Scientist: The target's only tryptophan sits on a strand at this site, among phenylalanines, isoleucines and lysines. The target is a lumazine-binding protein from Flavobacteriaceae, possibly just one domain, and the binder is a nanobody, numbered sequentially.

Target: MFKKSFKVNGQEDIDDFMLMIDATYHKYSDLTRKDFFAKNSEKIFKTNNSDKLEFEIKNQSLNKIKNLYFTNIFKVDIQILNIDFDLSIIKIKHNFFNQKGELCAILSCNIHWYVKVMTY

Starting nanobody: QVQLVQSGGGLVQAGGSLRLSCAASVRLLDIAVMGWYRQAPGKQRELVADISILGITTYADSGKGRFTISRDNAKNTVYLQMNRLKPEDTAVYYCHADIYSSDDDEAWGQGTQVTVSS

In silico complex, binder last:
Amino acid sequence: MFKKSFKVNGQEDIDDFMLMIDATYHKYSDLTRKDFFAKNSEKIFKTNNSDKLEFEIKNQSLNKIKNLYFTNIFKVDIQILNIDFDLSIIKIKHNFFNQKGELCAILSCNIHWYVKVMTY
Amino acid sequence: QVQLVQSGGGLVQAGGSLRLSCAASVRLLDIAVMGWYRQAPGKQRELVADISILGITTYADSGKGRFTISRDNAKNTVYLQMNRLKPEDTAVYYCHADIYSSDDDEAWGQGTQVTVSS
């Protein structure tokens, strides 16, 4: 399963109680998802030119289960839940794990993809 | 660790048909591309057909119009339907999975012999 490790390391990532804020969950989910597609888009879309692909986030939801704090190290994964071929939507889940491997948060999102059409 | 279990194959007369199956130990949604390669005696292993998670297919010229790859996400299985088989289709057929890159992970099935008699 595709995973990335991160550390909570900036004041912009936390609130006054040293907890990760919602924006930080979205930030690291975005980084994980972008890296995943950068490495795998040619395989998934069977294209030699990933520059023709465009991705748009349709919606997101965040469910926090256990707190993550300043200086914590955590992992973010990516799992494809479903693909709607008619709408060109990929449903994605990101799990957040602490150093003990405990599930701390789930971020779900829908991604709409496009193939750019080049007119002559 | 992804495991691929192949079934199907065997001896068939020219003009006949076979369906090869490949069952994965994980969801097909966890695999970027699945496909079939074959290796005839004295030849290099070559792609026959593959299919991406989006259902986008590639076929080698040698099987064009005769072979169809398909996927069943509910059964975690990919199929190769081979029609109008020719003696030159005789080879060992290998299922292959190319998994999402974070561990350079790929998997191969055990191989199955397909023999087409004239």
């Amino acid at each position: 399963m595709f995973k990335k490790s991160f550390k909570v390391n900036g004041q912009e990532d936390i609130d006054d109680f040293m907890l990760m804020i919602d924006a930080t969950y979205h930030k690291y989910s975005d980084l994980t998802r972008k890296d995943f597609f950068a490495k795998n888009s040619e395989k998934i879309f069977k294209t030699n030119n990933s520059d023709k692909l465009e991705f748009e986030i349709k919606n997101q939801s965040l469910n926090k289960i256990k707190n993550l704090y300043f200086t914590n190290i955590f992992k973010v994964d990516i799992q494809i839940l479903n693909i709607d071929f008619d709408l060109s939507i990929i449903k994605i889940k990101h799990n957040f794990f602490n150093q003990k491997g405990e599930l701390c948060a789930i971020l779900s999102c829908n991604i709409h993809w496009y193939v750019k059409v080049m007119t002559y | 660790q992804v495991q691929l279990v192949q079934s199907g194959g065997g001896l068939v007369q020219a003009g006949g048909s076979l369906r090869l199956s490949c069952a994965a130990s994980v969801r097909l949604l966890d695999i970027a591309v699945m496909g079939w390669y074959r290796q005839a005696p004295g030849k290099q292993r070559e792609l026959v057909a593959d299919i991406s998670i989006l259902g986008i297919t590639t076929y080698a010229d040698s099987g064009k119009g005769r072979f169809t790859i398909s996927r069943d996400n509910a059964k975690n299985t990919v199929y190769l339907q081979m029609n109008r088989l020719k003696p030159e289709d005789t080879a060992v057929y290998y299922c292959h999975a190319d998994i999402y890159s974070s561990d350079d992970d790929e998997a191969w099935g055990q191989g199955t012999q397909v023999t087409v008699s004239s």

Colleague: Every structure and outcome here is a computer prediction, with no experiment behind it.

Scientist: The opening trial makes swaps R27W and D30T in the binder's CDR1. Arg27 rests against target Gln79 and hydrogen-bonds to Ile80's backbone, while Asp30 has no consistent partner. What happens?

Colleague: This is expected to be a much weaker binder than the start, with no reliable placement on the target. Tryptophan may lack arginine's flexible reach to that strand, though D30T could contribute.

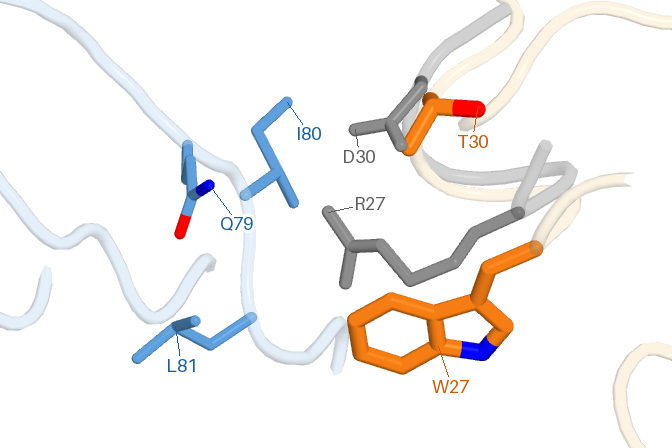
R27W and D30T near target Gln79, Ile80 and Leu81, with old side chains gray, new ones orange and the target blue. These views use one predicted model apiece and draw its polar contacts as dashes; the text follows the consensus of the predictions, so the two can differ.

Scientist: And R27K, D50E and T58S? Arg27 bonds to the target strand, while in CDR2 Asp50 salt-bridges target Lys46 and Thr58 hydrogen-bonds to it.

Colleague: A weaker binder is expected. Glu50 keeps the salt bridge, but Lys27 and Ser58 find no lasting contact. Preserving a charge or a hydroxyl apparently doesn't guarantee the same bond.

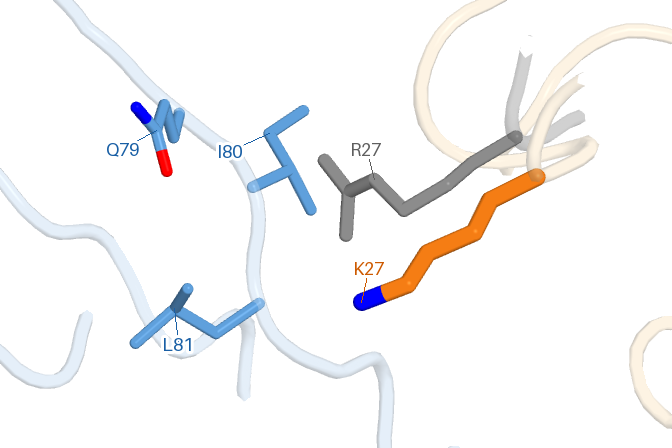
R27K beside target Gln79, Ile80 and Leu81.

Scientist: What about L29I and I56V? Binder Leu29 leans on target Ile83, and Ile56 on Phe45 and Lys46.

Colleague: The pair is expected to make a weaker binder. Ile29 still meets Ile83, but the shorter Val56 misses Phe45, and binder Tyr100 leaves target Asn40. Those losses may outweigh new contacts from binder Arg27 to Leu81's backbone and binder Arg71 to Phe85.

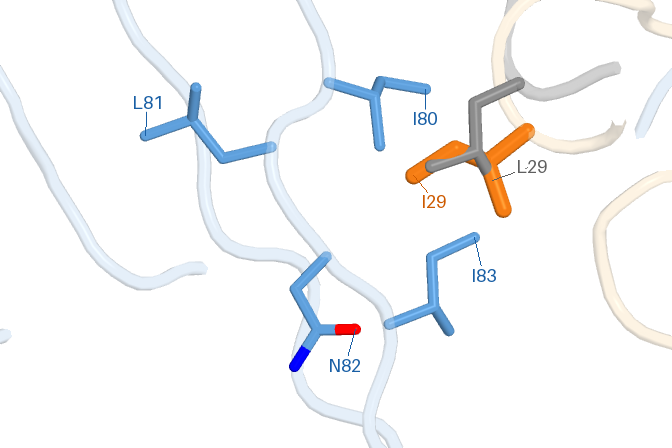
L29I beside target Ile80, Asn82 and Ile83.

Scientist: Next come G55R in CDR2 and S102W in CDR3. Gly55 grazes target Phe85, and Ser102 has no regular partner.

Colleague: This is expected to be a stronger binder and becomes the running best. Arg55 lies against Phe85, and Trp102 against target Met1, Phe2 and Phe36. Both large side chains plausibly cover exposed hydrophobic surface, but their contributions can't be separated.

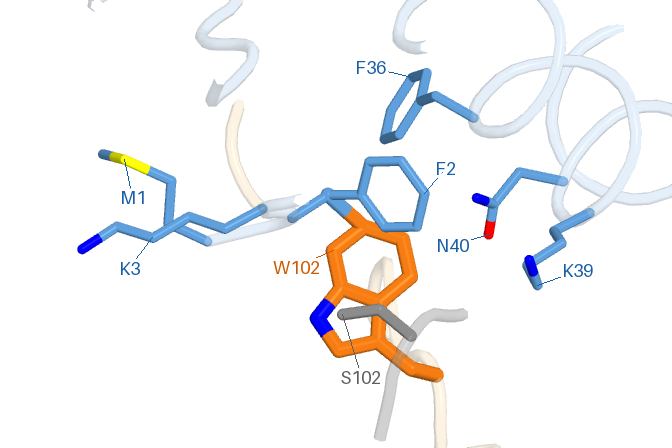
S102W near target Met1, Phe2 and Phe36.

Scientist: On that design, how do I53V and D103S fare? Ile53, in CDR2, nestles against target Ile44 and Ile83. Asp103, in CDR3, touches nothing consistently.

Colleague: The expectation is a much weaker binder, without a dependable pose. Valine is one carbon shorter and might leave a gap between those isoleucines, although losing the aspartate may also matter.

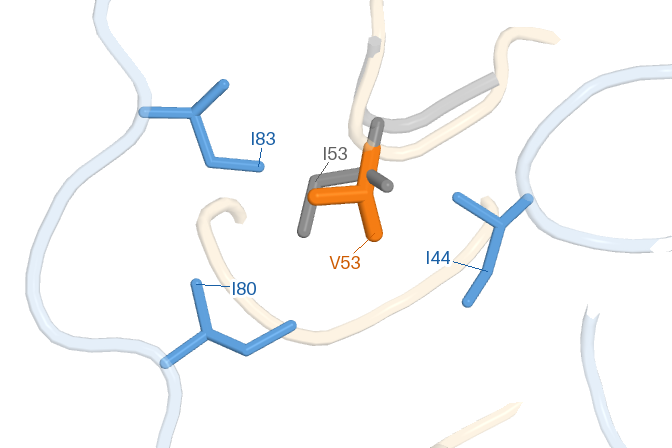
I53V among target Ile44, Ile80 and Ile83.

Scientist: What of I99F and S101A in CDR3? Ile99 only brushes target Lys43, and Ser101 brushes Asn40.

Colleague: They give what is expected to be a stronger binder, the new running best. Phe99 makes a backbone hydrogen bond to Lys43, and Ala101 makes one to Asn40. Since these use the main chain, the swaps may help by settling the loop against the helix.

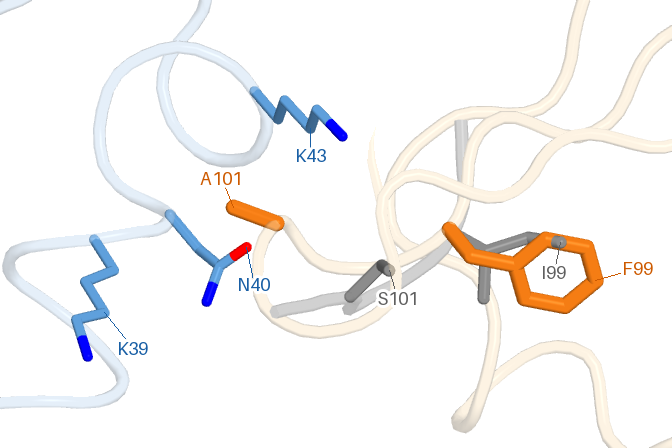
S101A and I99F beside target Lys39, Asn40 and Lys43.

Scientist: Now I53V comes with F99L. Ile53 touches target Ile44 and Ile83, and Phe99 has its bond to Lys43.

Colleague: A much weaker binder is expected, and its position is uncertain. Two such results with different companions cast suspicion on Val53, without isolating it.

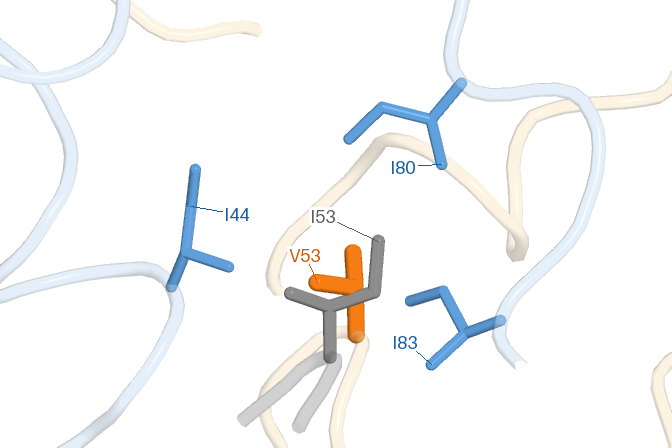
I53V near target Ile44, Ile80 and Ile83.

Scientist: How about A32Y, T58I and D103W? Ala32, in CDR1, sits against target Lys43. Thr58 now just skims Lys46, and Asp103 skims Met1.

Colleague: This is expected to be a much weaker binder. Yet Tyr32 touches target Asn40, Lys43 and Ile44, bonding to the backbones of Asn40 and Ile44, while Ile58 meets Lys46 and Trp103 meets Met1. Binder Tyr100 loses Ile44, so perhaps the added bulk displaces a more valuable contact.

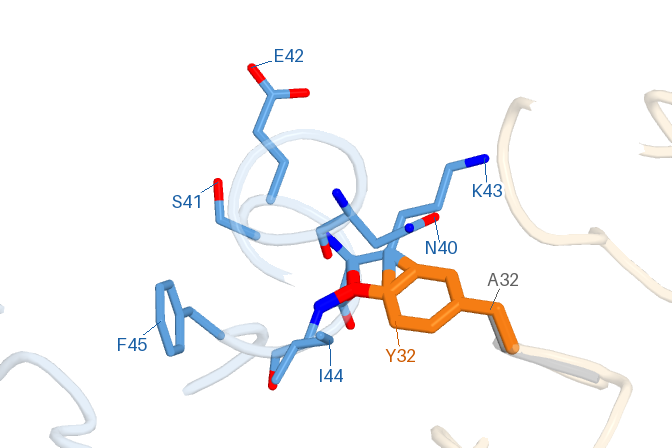
A32Y beside target Asn40, Lys43 and Ile44.

Scientist: And R27W with A101W? Arg27 bonds to the backbone of target Ile80, and Ala101 has its main-chain bond to Asn40.

Colleague: The variant is expected to be a much weaker binder, with no convincing pose. Arginine's bond is presumably lost, and a bulky ring at 101 might crowd the helix.

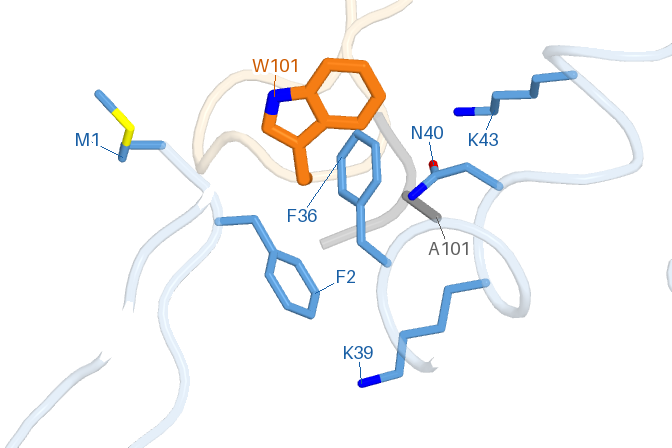
A101W near target Phe36, Lys39 and Asn40, overlaid on the earlier pose.

Scientist: What about R27K with D103I? Arg27 holds target Ile80's backbone, and Asp103 lightly touches Met1.

Colleague: Here too the expectation is a much weaker binder that can't be placed reliably. Lysine may not reproduce the bonding geometry of arginine's guanidinium group, though D103I shares the suspicion.

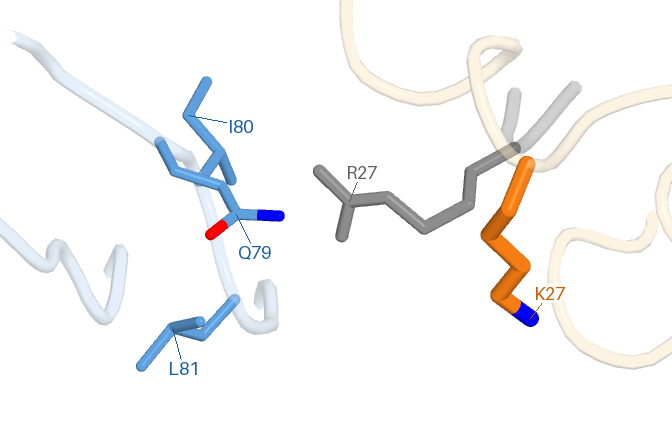
R27K near target Gln79, Ile80 and Leu81, overlaid on the earlier pose.

Scientist: Take I53M and L54Y in CDR2. Ile53 contacts target Ile44 and Ile83, and Leu54 tucks against Ile44, Phe45 and Trp113.

Colleague: Together they are expected to make a much weaker binder, with no trustworthy arrangement. This hydrophobic patch may demand a close fit, which flexible methionine or larger, partly polar tyrosine could spoil.

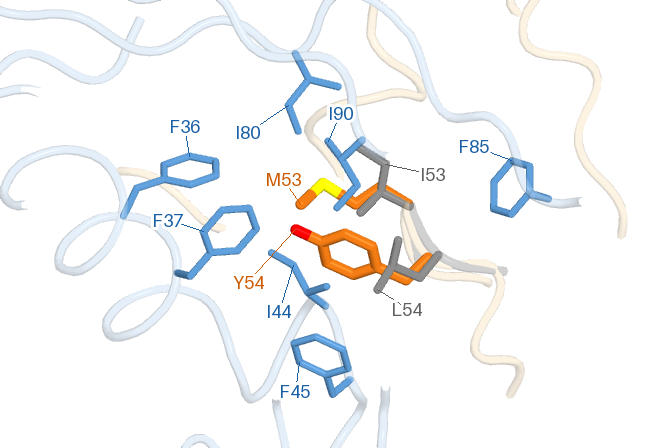
L54Y and I53M near target Ile44, Phe45 and Ile80, overlaid on the earlier pose.

Scientist: And T58K, A101V and W102D? Thr58 grazes target Lys46, Ala101 bonds to Asn40, and Trp102 covers Met1, Phe2, Phe36 and Asn40.

Colleague: This is expected to be a stronger binder, so all three enter the running best. Val101 keeps the backbone bond and adds packing against target Lys39 and Asn40, and binder Leu29 gains target Asn82. Lys58 only grazes Lys46, and Asp102 only grazes Phe2. Valine's modest bulk may suit the helix, and aspartate the nearby lysines. The contacts don't explain why losing the tryptophan is tolerated.

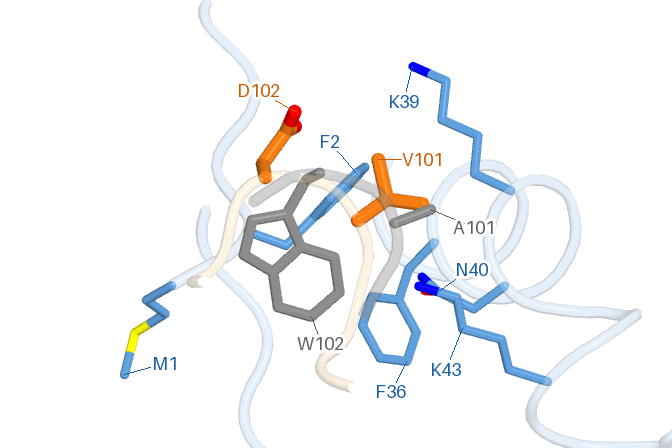
A101V and W102D near target Phe2, Lys39 and Asn40.

Scientist: From there, what do I53V, R55D and D103E do? Ile53 meets target Ile44 and Ile83, Arg55 rests on Phe85, and Asp103 now hydrogen-bonds to Met1's backbone.

Colleague: A much weaker binder is expected, with no clear pose. Besides the shortened residue 53, aspartate is a poor partner for an aromatic face, and glutamate could misplace the Met1 bond.

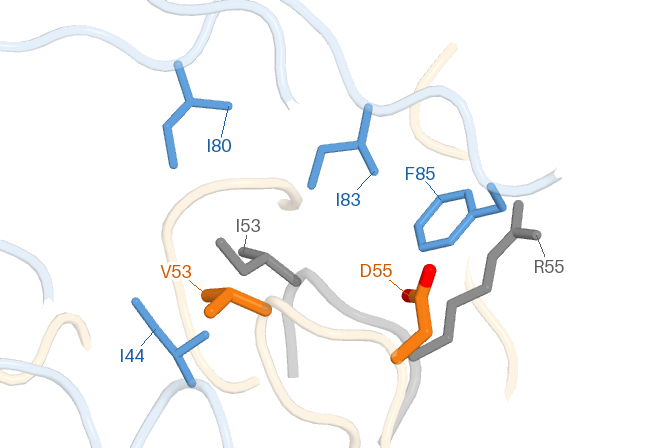
I53V and R55D near target Ile44, Ile83 and Phe85, overlaid on the earlier pose.

Scientist: What about I53T and Y100D? Ile53 touches those same isoleucines, and Tyr100, in CDR3, lies against target Phe36, Asn40 and Ile44.

Colleague: The result is expected to be a much weaker binder, and its docking is unresolved. Both swaps put smaller, more polar groups against largely greasy surface, probably sacrificing packing.

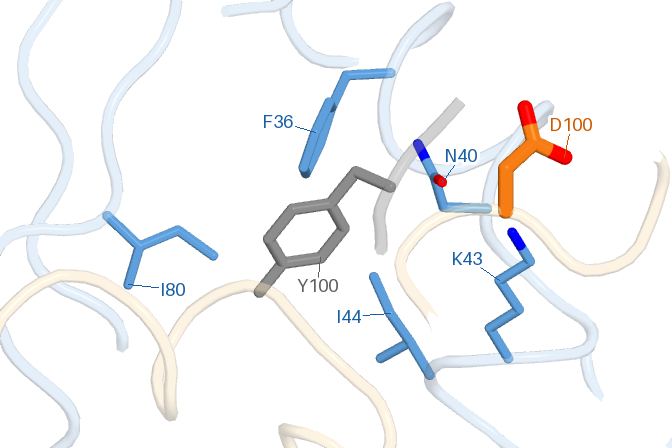
Y100D near target Phe36, Asn40 and Ile44, overlaid on the earlier pose.

Scientist: And A32T, D102S and D103H? Ala32 touches target Lys43, Asp102 brushes Phe2, and Asp103 bonds to Met1.

Colleague: These are expected to yield a much weaker binder. Thr32 and Ser102 keep similar contacts, but His103 has no stable partner. Binder Leu29 loses target Asn82, and binder Tyr100 again loses Ile44. Crowding at 32 or removing two negative charges near a lysine-rich site could be responsible.

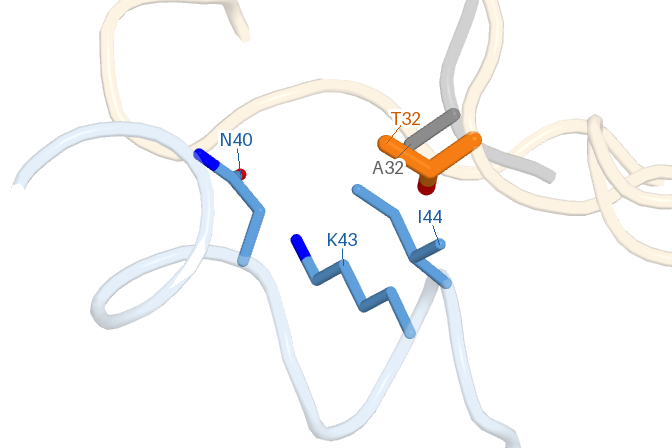
A32T beside target Asn40, Lys43 and Ile44.

Scientist: How do S52Y and R55K fare? Ser52, in CDR2, touches target Ile44 and Lys46 and bonds to Ile44's backbone. Arg55 rests on Phe85.

Colleague: The expectation is a weaker binder. Lys55 keeps Phe85, while Tyr52 touches Lys43 and Lys46 but lacks the backbone bond. Binder Leu54 gains target Ile83, yet Asp50 loses its salt bridge, Ile56 loses Phe45, and Leu29 loses Asn82. The ring may push CDR2 out of place.

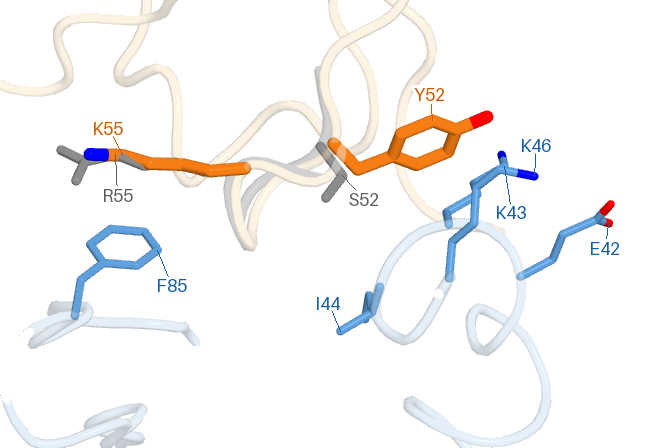
S52Y and R55K near target Lys43, Ile44, Lys46 and Phe85.

Scientist: What about I53L, L54T and Y100F? Ile53 contacts target Ile44 and Ile83. Leu54 meets Ile44, Phe45, Ile90 and Trp113, and Tyr100 meets Phe36, Asn40 and Ile44.

Colleague: This is expected to be a much weaker binder, lacking a credible pose. All three residues border Ile44, so even modest changes could add up, with the small, polar Thr54 a plausible culprit.

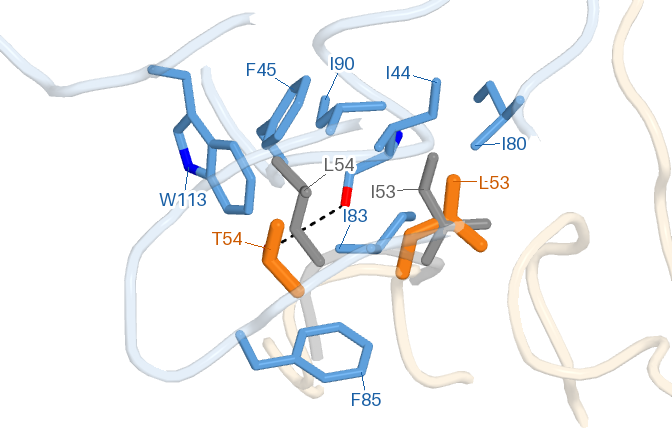
L54T and I53L near target Ile44, Phe45, Ile83 and Trp113, overlaid on the earlier pose.

Scientist: Which design is best overall?

Colleague: The one carrying G55R, T58K, I99F, S101V and S102D relative to the start. It is expected to be a much stronger binder than the original, and its interface is predicted with confidence.

Final nanobody: QVQLVQSGGGLVQAGGSLRLSCAASVRLLDIAVMGWYRQAPGKQRELVADISILRITKYADSGKGRFTISRDNAKNTVYLQMNRLKPEDTAVYYCHADFYVDDDDEAWGQGTQVTVSS

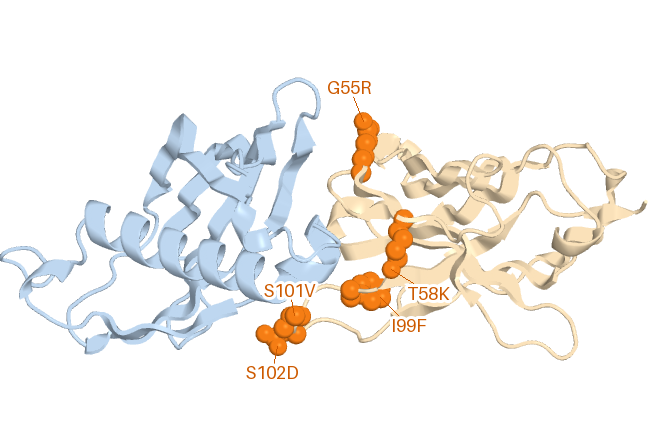
The final complex, with the target pale blue, the binder pale orange and side chains differing from the start as orange spheres.

Scientist: So what does this target want?

Colleague: The predictions favor a snug hydrophobic centre, with binder Ile53, Leu54, Ile56 and Tyr100 covering target Phe36, Ile44, Phe45, Ile83, Ile90 and Trp113. Around it, they favor binder Asp50 and Asp98 paired with target Lys46 and Lys43, Arg27 reaching Ile80's backbone, Asp103 reaching Met1's, and a long side chain at 55 over Phe85. In CDR3, binder Phe99 and Val101 hold the target's helix through backbone bonds.

They also favor keeping binder Ala32 and Ser52 small, and avoiding reshaped or polar replacements in the centre. Every trial that changes Arg27, Ile53 or Asp103 is predicted to weaken binding, though swaps always come in groups, so each preference remains an inference.